# Shaping a minibinder against a Micromonosporaceae endonuclease domain-containing protein

The binder covers a surface made of an exposed strand near the target's N-terminus and a largely hydrophobic patch on the neighboring helices, with charged residues around its rim. The target is an endonuclease domain-containing protein from Micromonosporaceae, possibly just one domain of it.

Target sequence: MTDRTSFGGLPVTTALRTAFDLGRQAPRIDALVAVDALLHRRVVNLPALRRYATAHPGWPGLPLLREVLTLAEPLSESPMETRLRLPLLDAGLGPVAAQHDVLDPRGRFVGRVDLAWPALRLAVEYDGDHHRERAHFRRDVARLNALRAAGWLVLRFTADDVLRHPAHTVAAVAAALRERQATAVARPH

Starting binder, 66 residues: MDEFYDAKLLAIYKYDNEIYAFVLYEGKPKLYKLISFKIEGDNVYMILEDKDGNKRKFKSKKSSIL

The predicted pose of the binder on its target:
Amino acid sequence: MTDRTSFGGLPVTTALRTAFDLGRQAPRIDALVAVDALLHRRVVNLPALRRYATAHPGWPGLPLLREVLTLAEPLSESPMETRLRLPLLDAGLGPVAAQHDVLDPRGRFVGRVDLAWPALRLAVEYDGDHHRERAHFRRDVARLNALRAAGWLVLRFTADDVLRHPAHTVAAVAAALRERQATAVARPH
Amino acid sequence: MDEFYDAKLLAIYKYDNEIYAFVLYEGKPKLYKLISFKIEGDNVYMILEDKDGNKRKFKSKKSSIL
């Protein structure tokens, strides 16, 4: 039984072999984006992919895949979320929670944020969609106000920030983390 | 006008008794159901279906497949 076969002249692989192949392909960010996407769609899972990688030693790009598997986040909902997350991890600002639900003091849902440091009530989001209807925009403003009322700081970054200025994005998040840490020490709660 | 959108076909995979295409379209990974295809030399012409059931025509190089 092979992980690769043919369908009408096209090579077809199992989902695990596909994730294995894409995760071995440089550059590192593209490999991570591909693996996150397959994990998010639940086409594969991390335990199975780890076992598959262990069972296939000696393949080109395995060191990259092993690193990708340590960084992979099945909760990442889009390629831009992965592209926002990776530089933050590379800068040592993790661990970070993806797709974190924020609750108010009564336990009611306030909003879901892309990336979070919950103990510091800091969130980071990618905001690059220009398809907003006016009603969607108003709901987003209300959501951000509710998050602030719950004590959260939310930093939002555009596609330009993420794709062209990752060092500036990292610096902004690092500064916000330091400020939240300093504030948390001065206030015991 | 039956124009095919350019995309980079990286993989075709089997999942849940269906065939899917992993493509880079406008620099973004997209996972589509493969509805039909035609190979002409190194060119692959595909009809791909998104999660909402919308179909689009894509063209890629067969050699882009990993």
């Amino acid at each position: 039984m092979t992980d690769r076969t043919s369908f009408g002249g096209l090579p077809v692989t199992t989902a695990l072999r596909t994730a294995f192949d894409l995760g071995r392909q440089a550059p590192r960010i593209d490999a991570l984006v591909a693996v996150d996407a397959l994990l998010h769609r639940r086409v594969v899972n991390l335990p199975a992919l780890r076992r598959y990688a262990t069972a296939h030693p000696g393949w080109p790009g395995l060191p990259l895949l092993r690193e990708v598997l340590t960084l992979a986040e099945p909760l990442s909902e889009s390629p831009m979320e992965t592209r926002l997350r990776l530089p933050l991890l590379d800068a040592g600002l993790g661990p970070v929670a993806a797709q974190h639900d924020v609750l108010d003091p009564r336990g009611r849902f306030v909003g879901r944020v892309d990336l979070a440091w919950p103990a510091l009530r800091l969130a980071v989001e990618y905001d690059g969609d220009h398809h907003r209807e006016r009603a969607h925009f108003r709901r987003d403003v209300a959501r951000l106000n509710a998050l602030r009322a719950a004590g959260w700081l939310v930093l939002r970054f555009t596609a330009d920030d993420v794709l062209r200025h990752p060092a500036h994005t990292v610096a902004a998040v690092a500064a916000a983390l330091r400020e939240r840490q300093a504030t948390a020490v001065a206030r015991p709660h | 006008m039956d124009e095919f959108y350019d995309a980079k076909l990286l993989a075709i995979y089997k999942y849940d008794n269906e065939i899917y295409a992993f493509v880079l379209y406008e620099g973004k990974p997209k996972l589509y159901k493969l509805i039909s295809f035609k190979i002409e030399g190194d060119n692959v012409y595909m009809i791909l279906e998104d999660k909402d059931g919308n179909k689009r025509k894509f063209k890629s190089k067969k050699s882009s497949i990993l």

At the outset, binder I12 and K14 on strand 1 pair through their backbones with target T13. Binder Y13 and F22 lie against the helices, around target L22 and L38, while binder F37 and I39 cover target F7 to L10. Each step makes one or more replacements in the template, the best design so far. All structures and outcomes here come from computation, and none has been checked by experiment.

## Step 1: L10Y/A11N/Y13V

L10Y/A11N/Y13V, all on strand 1, is predicted to impair binding. Binder Y10 keeps the contact with target L22 and binder N11 settles against target T18, but valine loses the hold that Y13 had on target T18, L38 and V43. Binder I12 and Y15 each lose a hydrogen bond as well. The shortened side chain at 13 is a likely cause, though it is not tested alone.

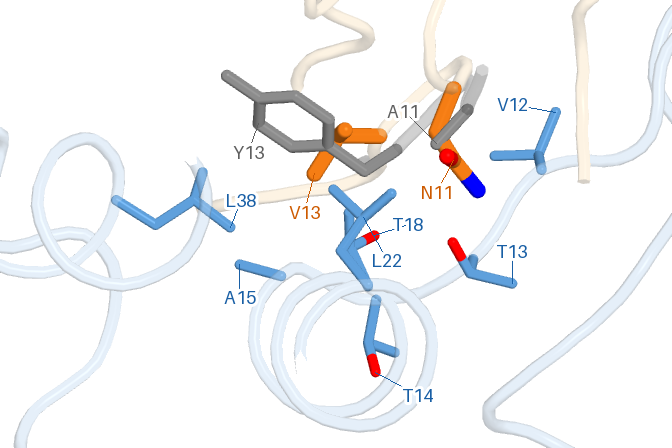
Y13V and A11N near target T18, L22 and L38, with old side chains in gray, new ones in orange and target residues in blue. Here and below, any dashes link polar atoms that lie close in one sampled model; the text follows the consensus of the predictions, so the two can differ.

## Step 2: I12L/K14S/V44Y

With I12L/K14S/V44Y the modelled interface deteriorates sharply, and the binder can no longer be placed reliably. Binder I12 and K14 had paired with target T13, and V44 on strand 4 had touched target L10. Tyrosine may be too bulky at 44, or leucine and serine may support the strand less well; the uncertain structure cannot tell us.

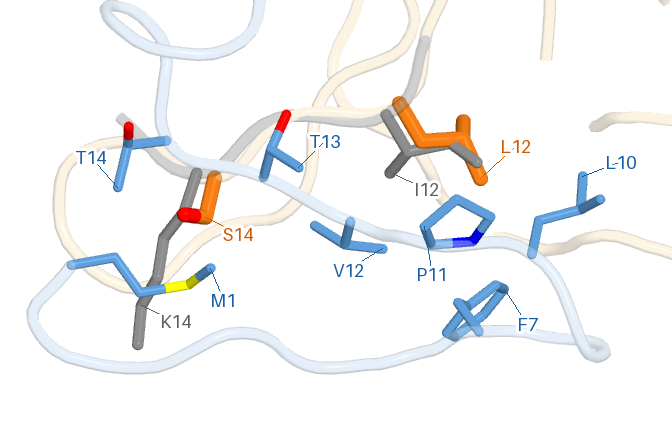
I12L and K14S beside target L10, V12 and T13.

## Step 3: F22T/F37Y

F22T/F37Y is computed to be strongly unfavorable, again leaving no trustworthy binding mode. In the template, binder F22 on strand 2 covers target L22, A34 and L38, and binder F37 on strand 3 covers target F7, G8 and L10. Threonine gives up a ring and tyrosine adds a hydroxyl, so both hydrophobic contacts may suffer.

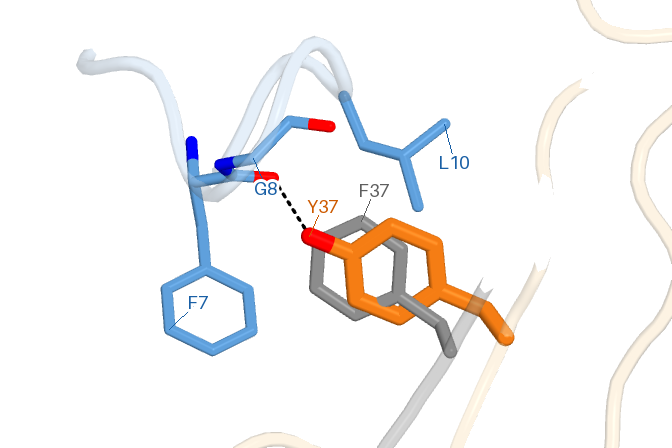
F37Y with target F7, G8 and L10.

## Step 4: L10K/P29L

L10K/P29L is predicted to improve binding, and the pair enters the template. Binder K10 only grazes target L22, which binder A11 now contacts. On strand 3, L29 rests against target D30, whereas proline lay on target V33 and P79. Binder Y13 and Y20 both gain hydrogen bonds to target R41, although binder Y15 loses its hydrogen bond and L31 its contact with target L38. The gain may come from a general reseating of the binder, and neither replacement can claim it alone.

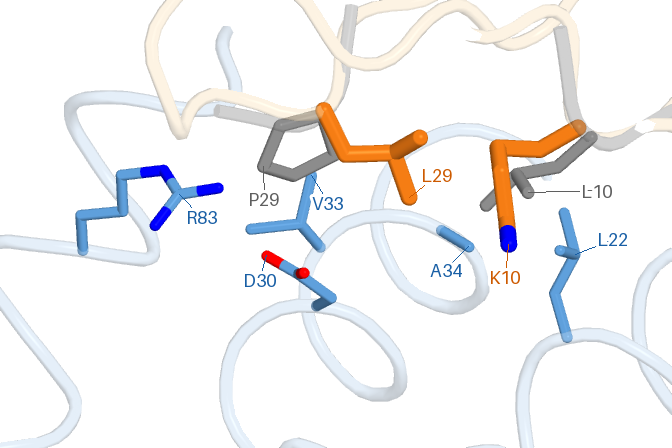
P29L and L10K near target L22, D30 and V33, with the old binder superposed on the new pose.

## Step 5: F37D/L66Y

The modelled interface deteriorates with F37D/L66Y. Aspartate keeps none of the ring's contacts with target F7, G8 and L10, and binder V44 also lets go of target L10. At the binder's C-terminus, Y66 lies on target P11, away from the L22 and Q25 that leucine touched. A short, charged side chain at 37 is probably a poor cover for this nonpolar patch.

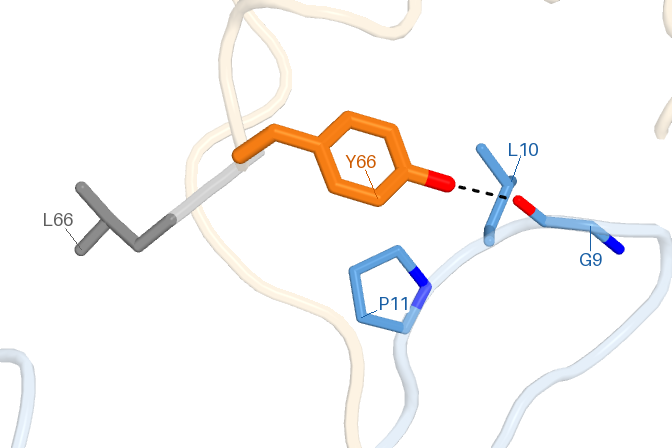
L66Y near target G9, L10 and P11, with the old binder superposed on the new pose.

## Step 6: F22L/F37Q/K62S

F22L/F37Q/K62S is predicted to impair binding severely. Binder F22 spans target T18, L22, A34, A37 and L38 in this template, but leucine reaches only L22. Binder Q37 retains only target L10, and S62 drops a marginal loop contact with target G9. Removing both rings plausibly explains most of the damage, since even hydrophobic leucine covers much less surface.

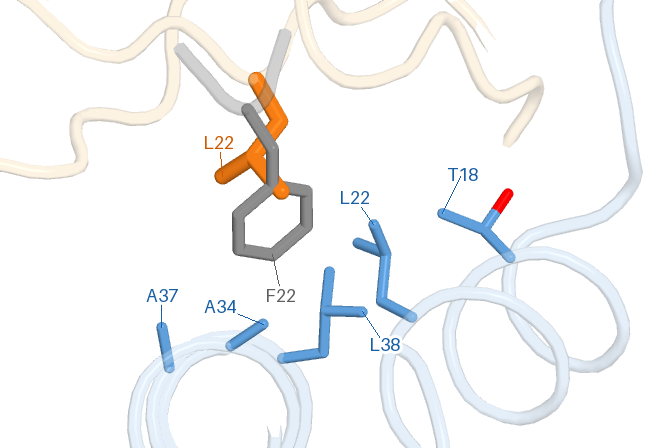
F22L facing target T18, L22, A34, A37 and L38.

## Step 7: Y13K/K30E

Y13K/K30E is computed to be highly unfavorable. Binder Y13 had contacted target A15, T18, L38 and V43 and hydrogen-bonded to R41; lysine keeps only L38 and brings a positive charge toward that arginine. Binder K30 had scarcely reached target P79, so the loss of that contact seems the smaller matter.

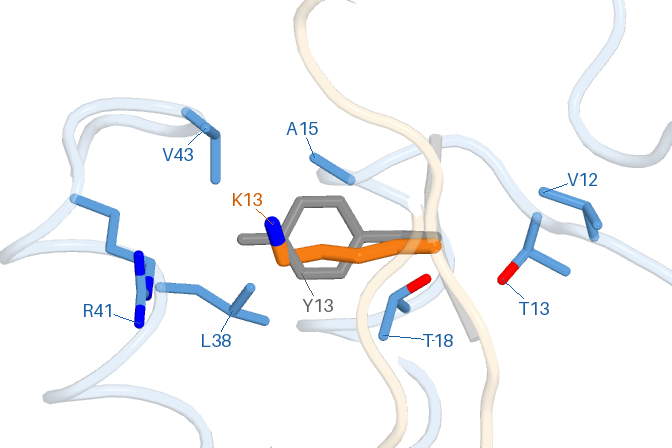
Y13K among target A15, T18, L38, R41 and V43.

## Step 8: Y20W/F22V

Y20W/F22V, both on strand 2, is predicted to impair binding. Binder W20 still lies against target R41, but neither it nor binder Y13 hydrogen-bonds to that residue. Binder V22 touches only target L22, presumably leaving the rest of the helical patch poorly covered.

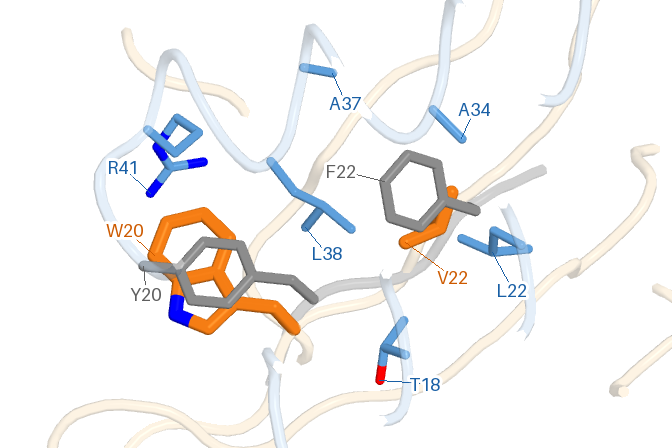
F22V and Y20W against target L22, L38 and R41.

## Step 9: Y20E/F22V

With Y20E/F22V the modelled interface deteriorates greatly. Binder E20 forms a salt bridge with target R41, while V22 again reaches only target L22. The charge pair does not rescue the design. As the previous step shares F22V and fares less badly, a ring lying against the arginine appears more useful than a carboxylate.

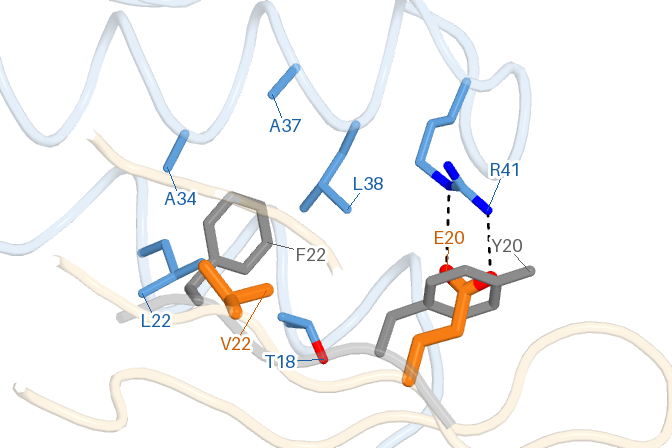
F22V and Y20E against target L22, L38 and R41.

## Step 10: K14Y/F37H/V44I

K14Y/F37H/V44I leaves predicted binding about the same, and the template stands. Binder Y14 preserves the backbone pairing with target T13, and I44 still meets target L10. Binder H37 keeps the contacts with target F7, G8 and L10 and adds a hydrogen bond to the G8 backbone. A flat ring seems to serve here even when somewhat polar.

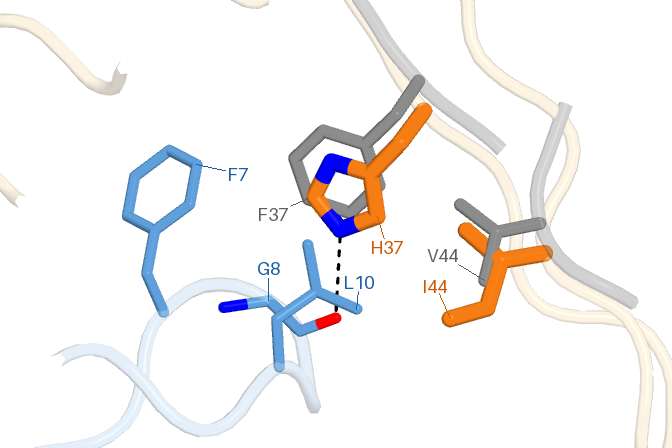
F37H and V44I beside target F7, G8 and L10.

## Step 11: V44I

V44I alone is computed to be essentially neutral and is not retained. Both side chains are β-branched and hydrophobic, and both touch target L10, so the extra carbon apparently adds little.

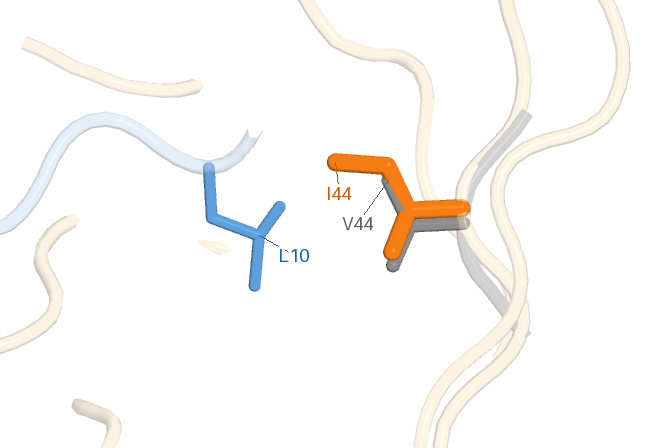
V44I next to target L10.

## Step 12: L29W

L29W is predicted to impair binding markedly. Where leucine touched target D30, tryptophan reaches target L22, D30 and V33 and hydrogen-bonds to the D30 backbone. Yet binder F22 loses target T18, and binder K28 loses target L163. The indole seems to win its own contacts at its neighbors' expense, and here one replacement is responsible.

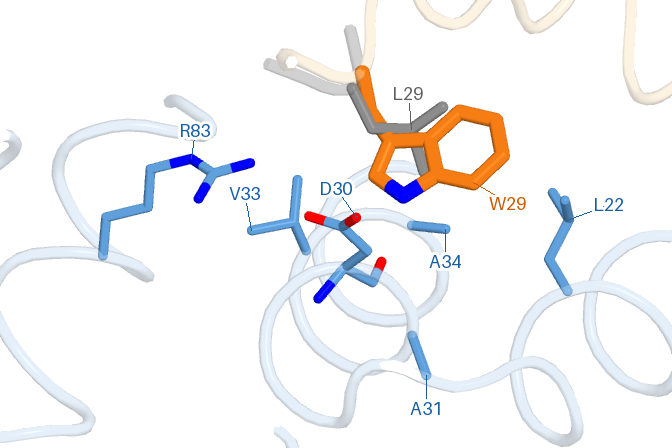
L29W near target L22, D30 and V33.

## Step 13: Y13W/L29H

Y13W/L29H is computed to be very unfavorable. Binder H29 adds contacts with target V33 and P79 and a hydrogen bond to R83. Binder W13 keeps target A15, T18 and L38 but loses V43 and the hydrogen bond to R41. Binder Y20 also leaves target R41, and F22 leaves target T18, suggesting that these rings disturb the fit across the helices.

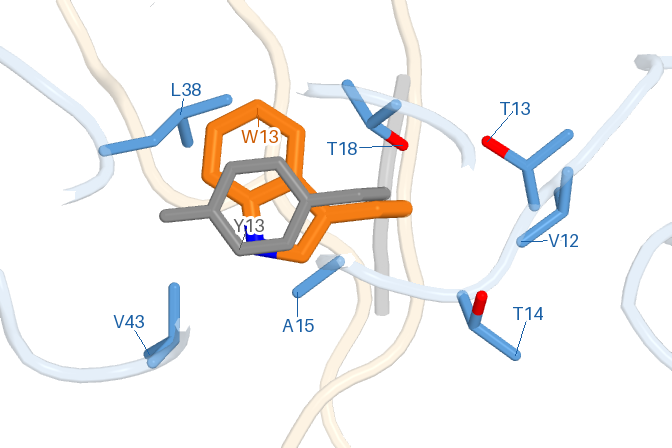
Y13W among target A15, T18, L38 and V43.

## Step 14: I65L/L66H

The modelled interface is little changed in quality by I65L/L66H, so the template is kept. In the binder's tail, L65 lies on target P11 as isoleucine did, while H66 gives up target L22 and only brushes Q25. These terminal contacts probably contribute little.

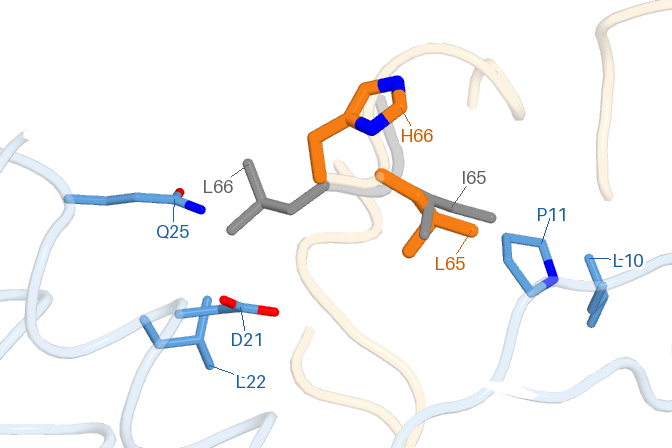
L66H and I65L near target P11, L22 and Q25.

## Step 15: Y15D/L29F

Y15D/L29F is predicted to impair binding. Binder D15 still touches target V43, and F29 trades target D30 for L22, V33 and A34. The contacts alone do not explain the result, although aspartate is a poor partner for valine and this is the third aromatic ring at 29 to accompany a setback.

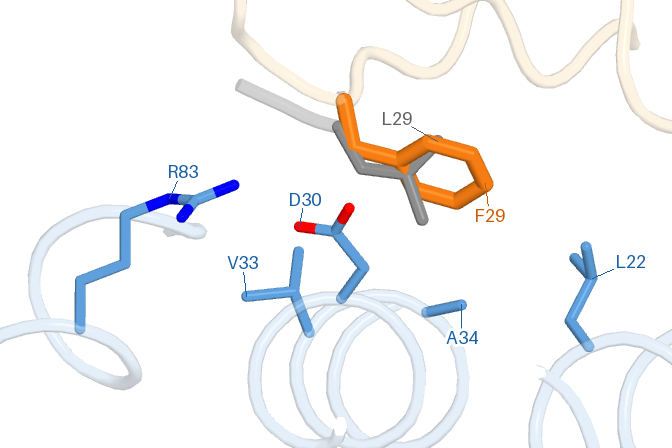
L29F near target L22, D30, V33 and A34.

## Step 16: I12A/K14Y/K30E

I12A/K14Y/K30E is computed to be favorable, and all three replacements join the template. Binder A12 loses isoleucine's contact with target V12, but A12 and Y14 both maintain the backbone hydrogen bonds to target T13. Binder E30, like the lysine, only skims target P79. Nothing in these contacts accounts for the gain. The presence of K30E here does, however, point to Y13K as the main problem in step 7.

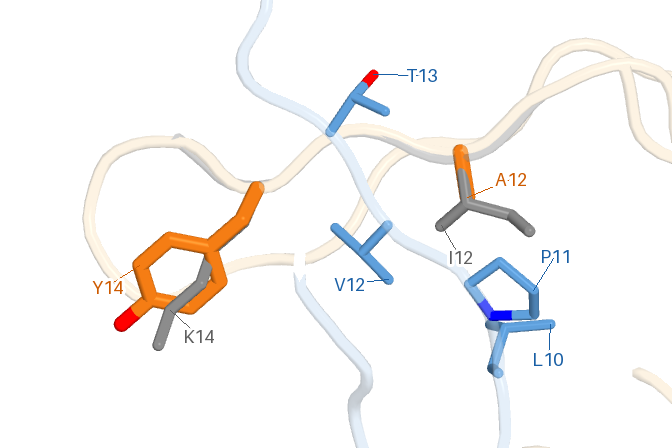
I12A and K14Y along target L10, P11, V12 and T13.

## Step 17: A11D/F22V

A11D/F22V causes the modelled interface to deteriorate substantially. Binder D11 exchanges alanine's contact with target L22 for a salt bridge to target R4 and a hydrogen bond to T18, but sits close to the like charge of target D21. Binder V22 once more covers only target L22. The new polar bonds do not appear to repay the lost ring and the possible repulsion.

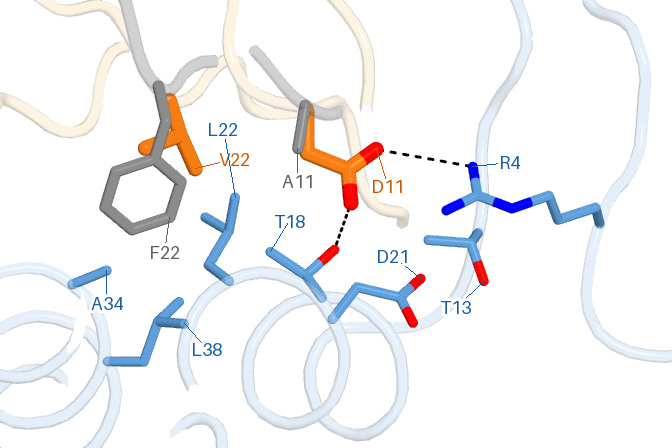
F22V and A11D with target R4, T18, D21, L22 and L38.

## Step 18: K28I

K28I is predicted to improve binding and is carried forward. Lysine on binder strand 3 touched only target L163, whereas isoleucine nestles against target P79, M80 and L163. Hydrogen bonds also appear from the backbone of binder G27 to target R83 and from binder K62 to the backbone of target G9. This single replacement earns the credit, most likely by matching a branched hydrophobic side chain to a nonpolar cluster.

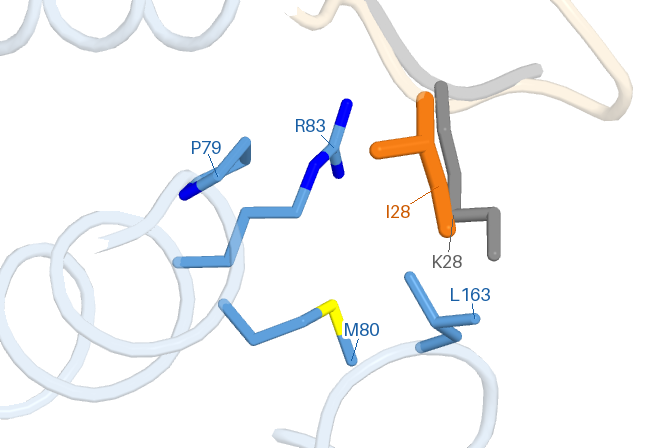
K28I with target P79, M80, R83 and L163.

## The best design and what the target wants

The best design carries L10K/I12A/K14Y/K28I/P29L/K30E. It is predicted to bind far better than the start, with a confidently modelled interface.

Final binder: MDEFYDAKLKAAYYYDNEIYAFVLYEGILELYKLISFKIEGDNVYMILEDKDGNKRKFKSKKSSIL

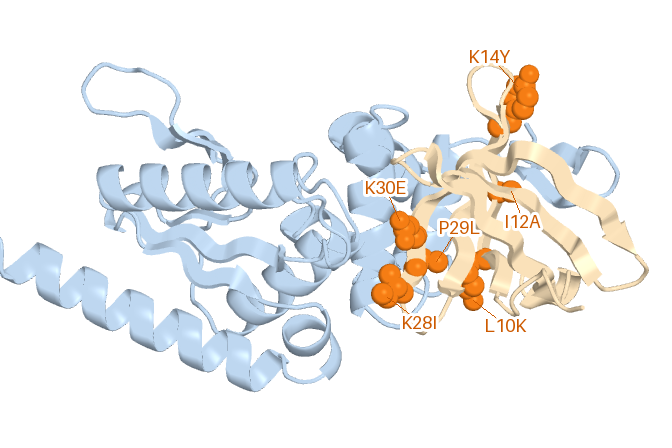
The whole final complex, with the target in pale blue, the binder in pale orange and side chains that differ from the start as orange spheres.

The predictions favor a binder that pairs with target T13 through the backbone of positions 12 and 14, where alanine and tyrosine serve, and lays aromatic rings on either side of that pairing. On the helices, binder F22 covers target T18, L22, A34, A37 and L38, Y13 fills the area between target A15 and V43, and Y20 lies against target R41. Every variant replacing one of these three fares worse, though always with other changes present. On the other side, binder position 37 suits a flat ring, phenylalanine or histidine, over target G8 and L10.

At the edge, the models favor isoleucine at binder 28 for target P79, M80 and L163, and leucine at 29 beside target D30. Position 44 accepts valine or isoleucine, and the tail seems forgiving. The predictions argue against smaller side chains at 22, aromatic rings at 29, especially tryptophan, and charges on the nonpolar patches at 13 and 37. New salt bridges and hydrogen bonds bring no computed gain in designs that give up the central hydrophobic packing.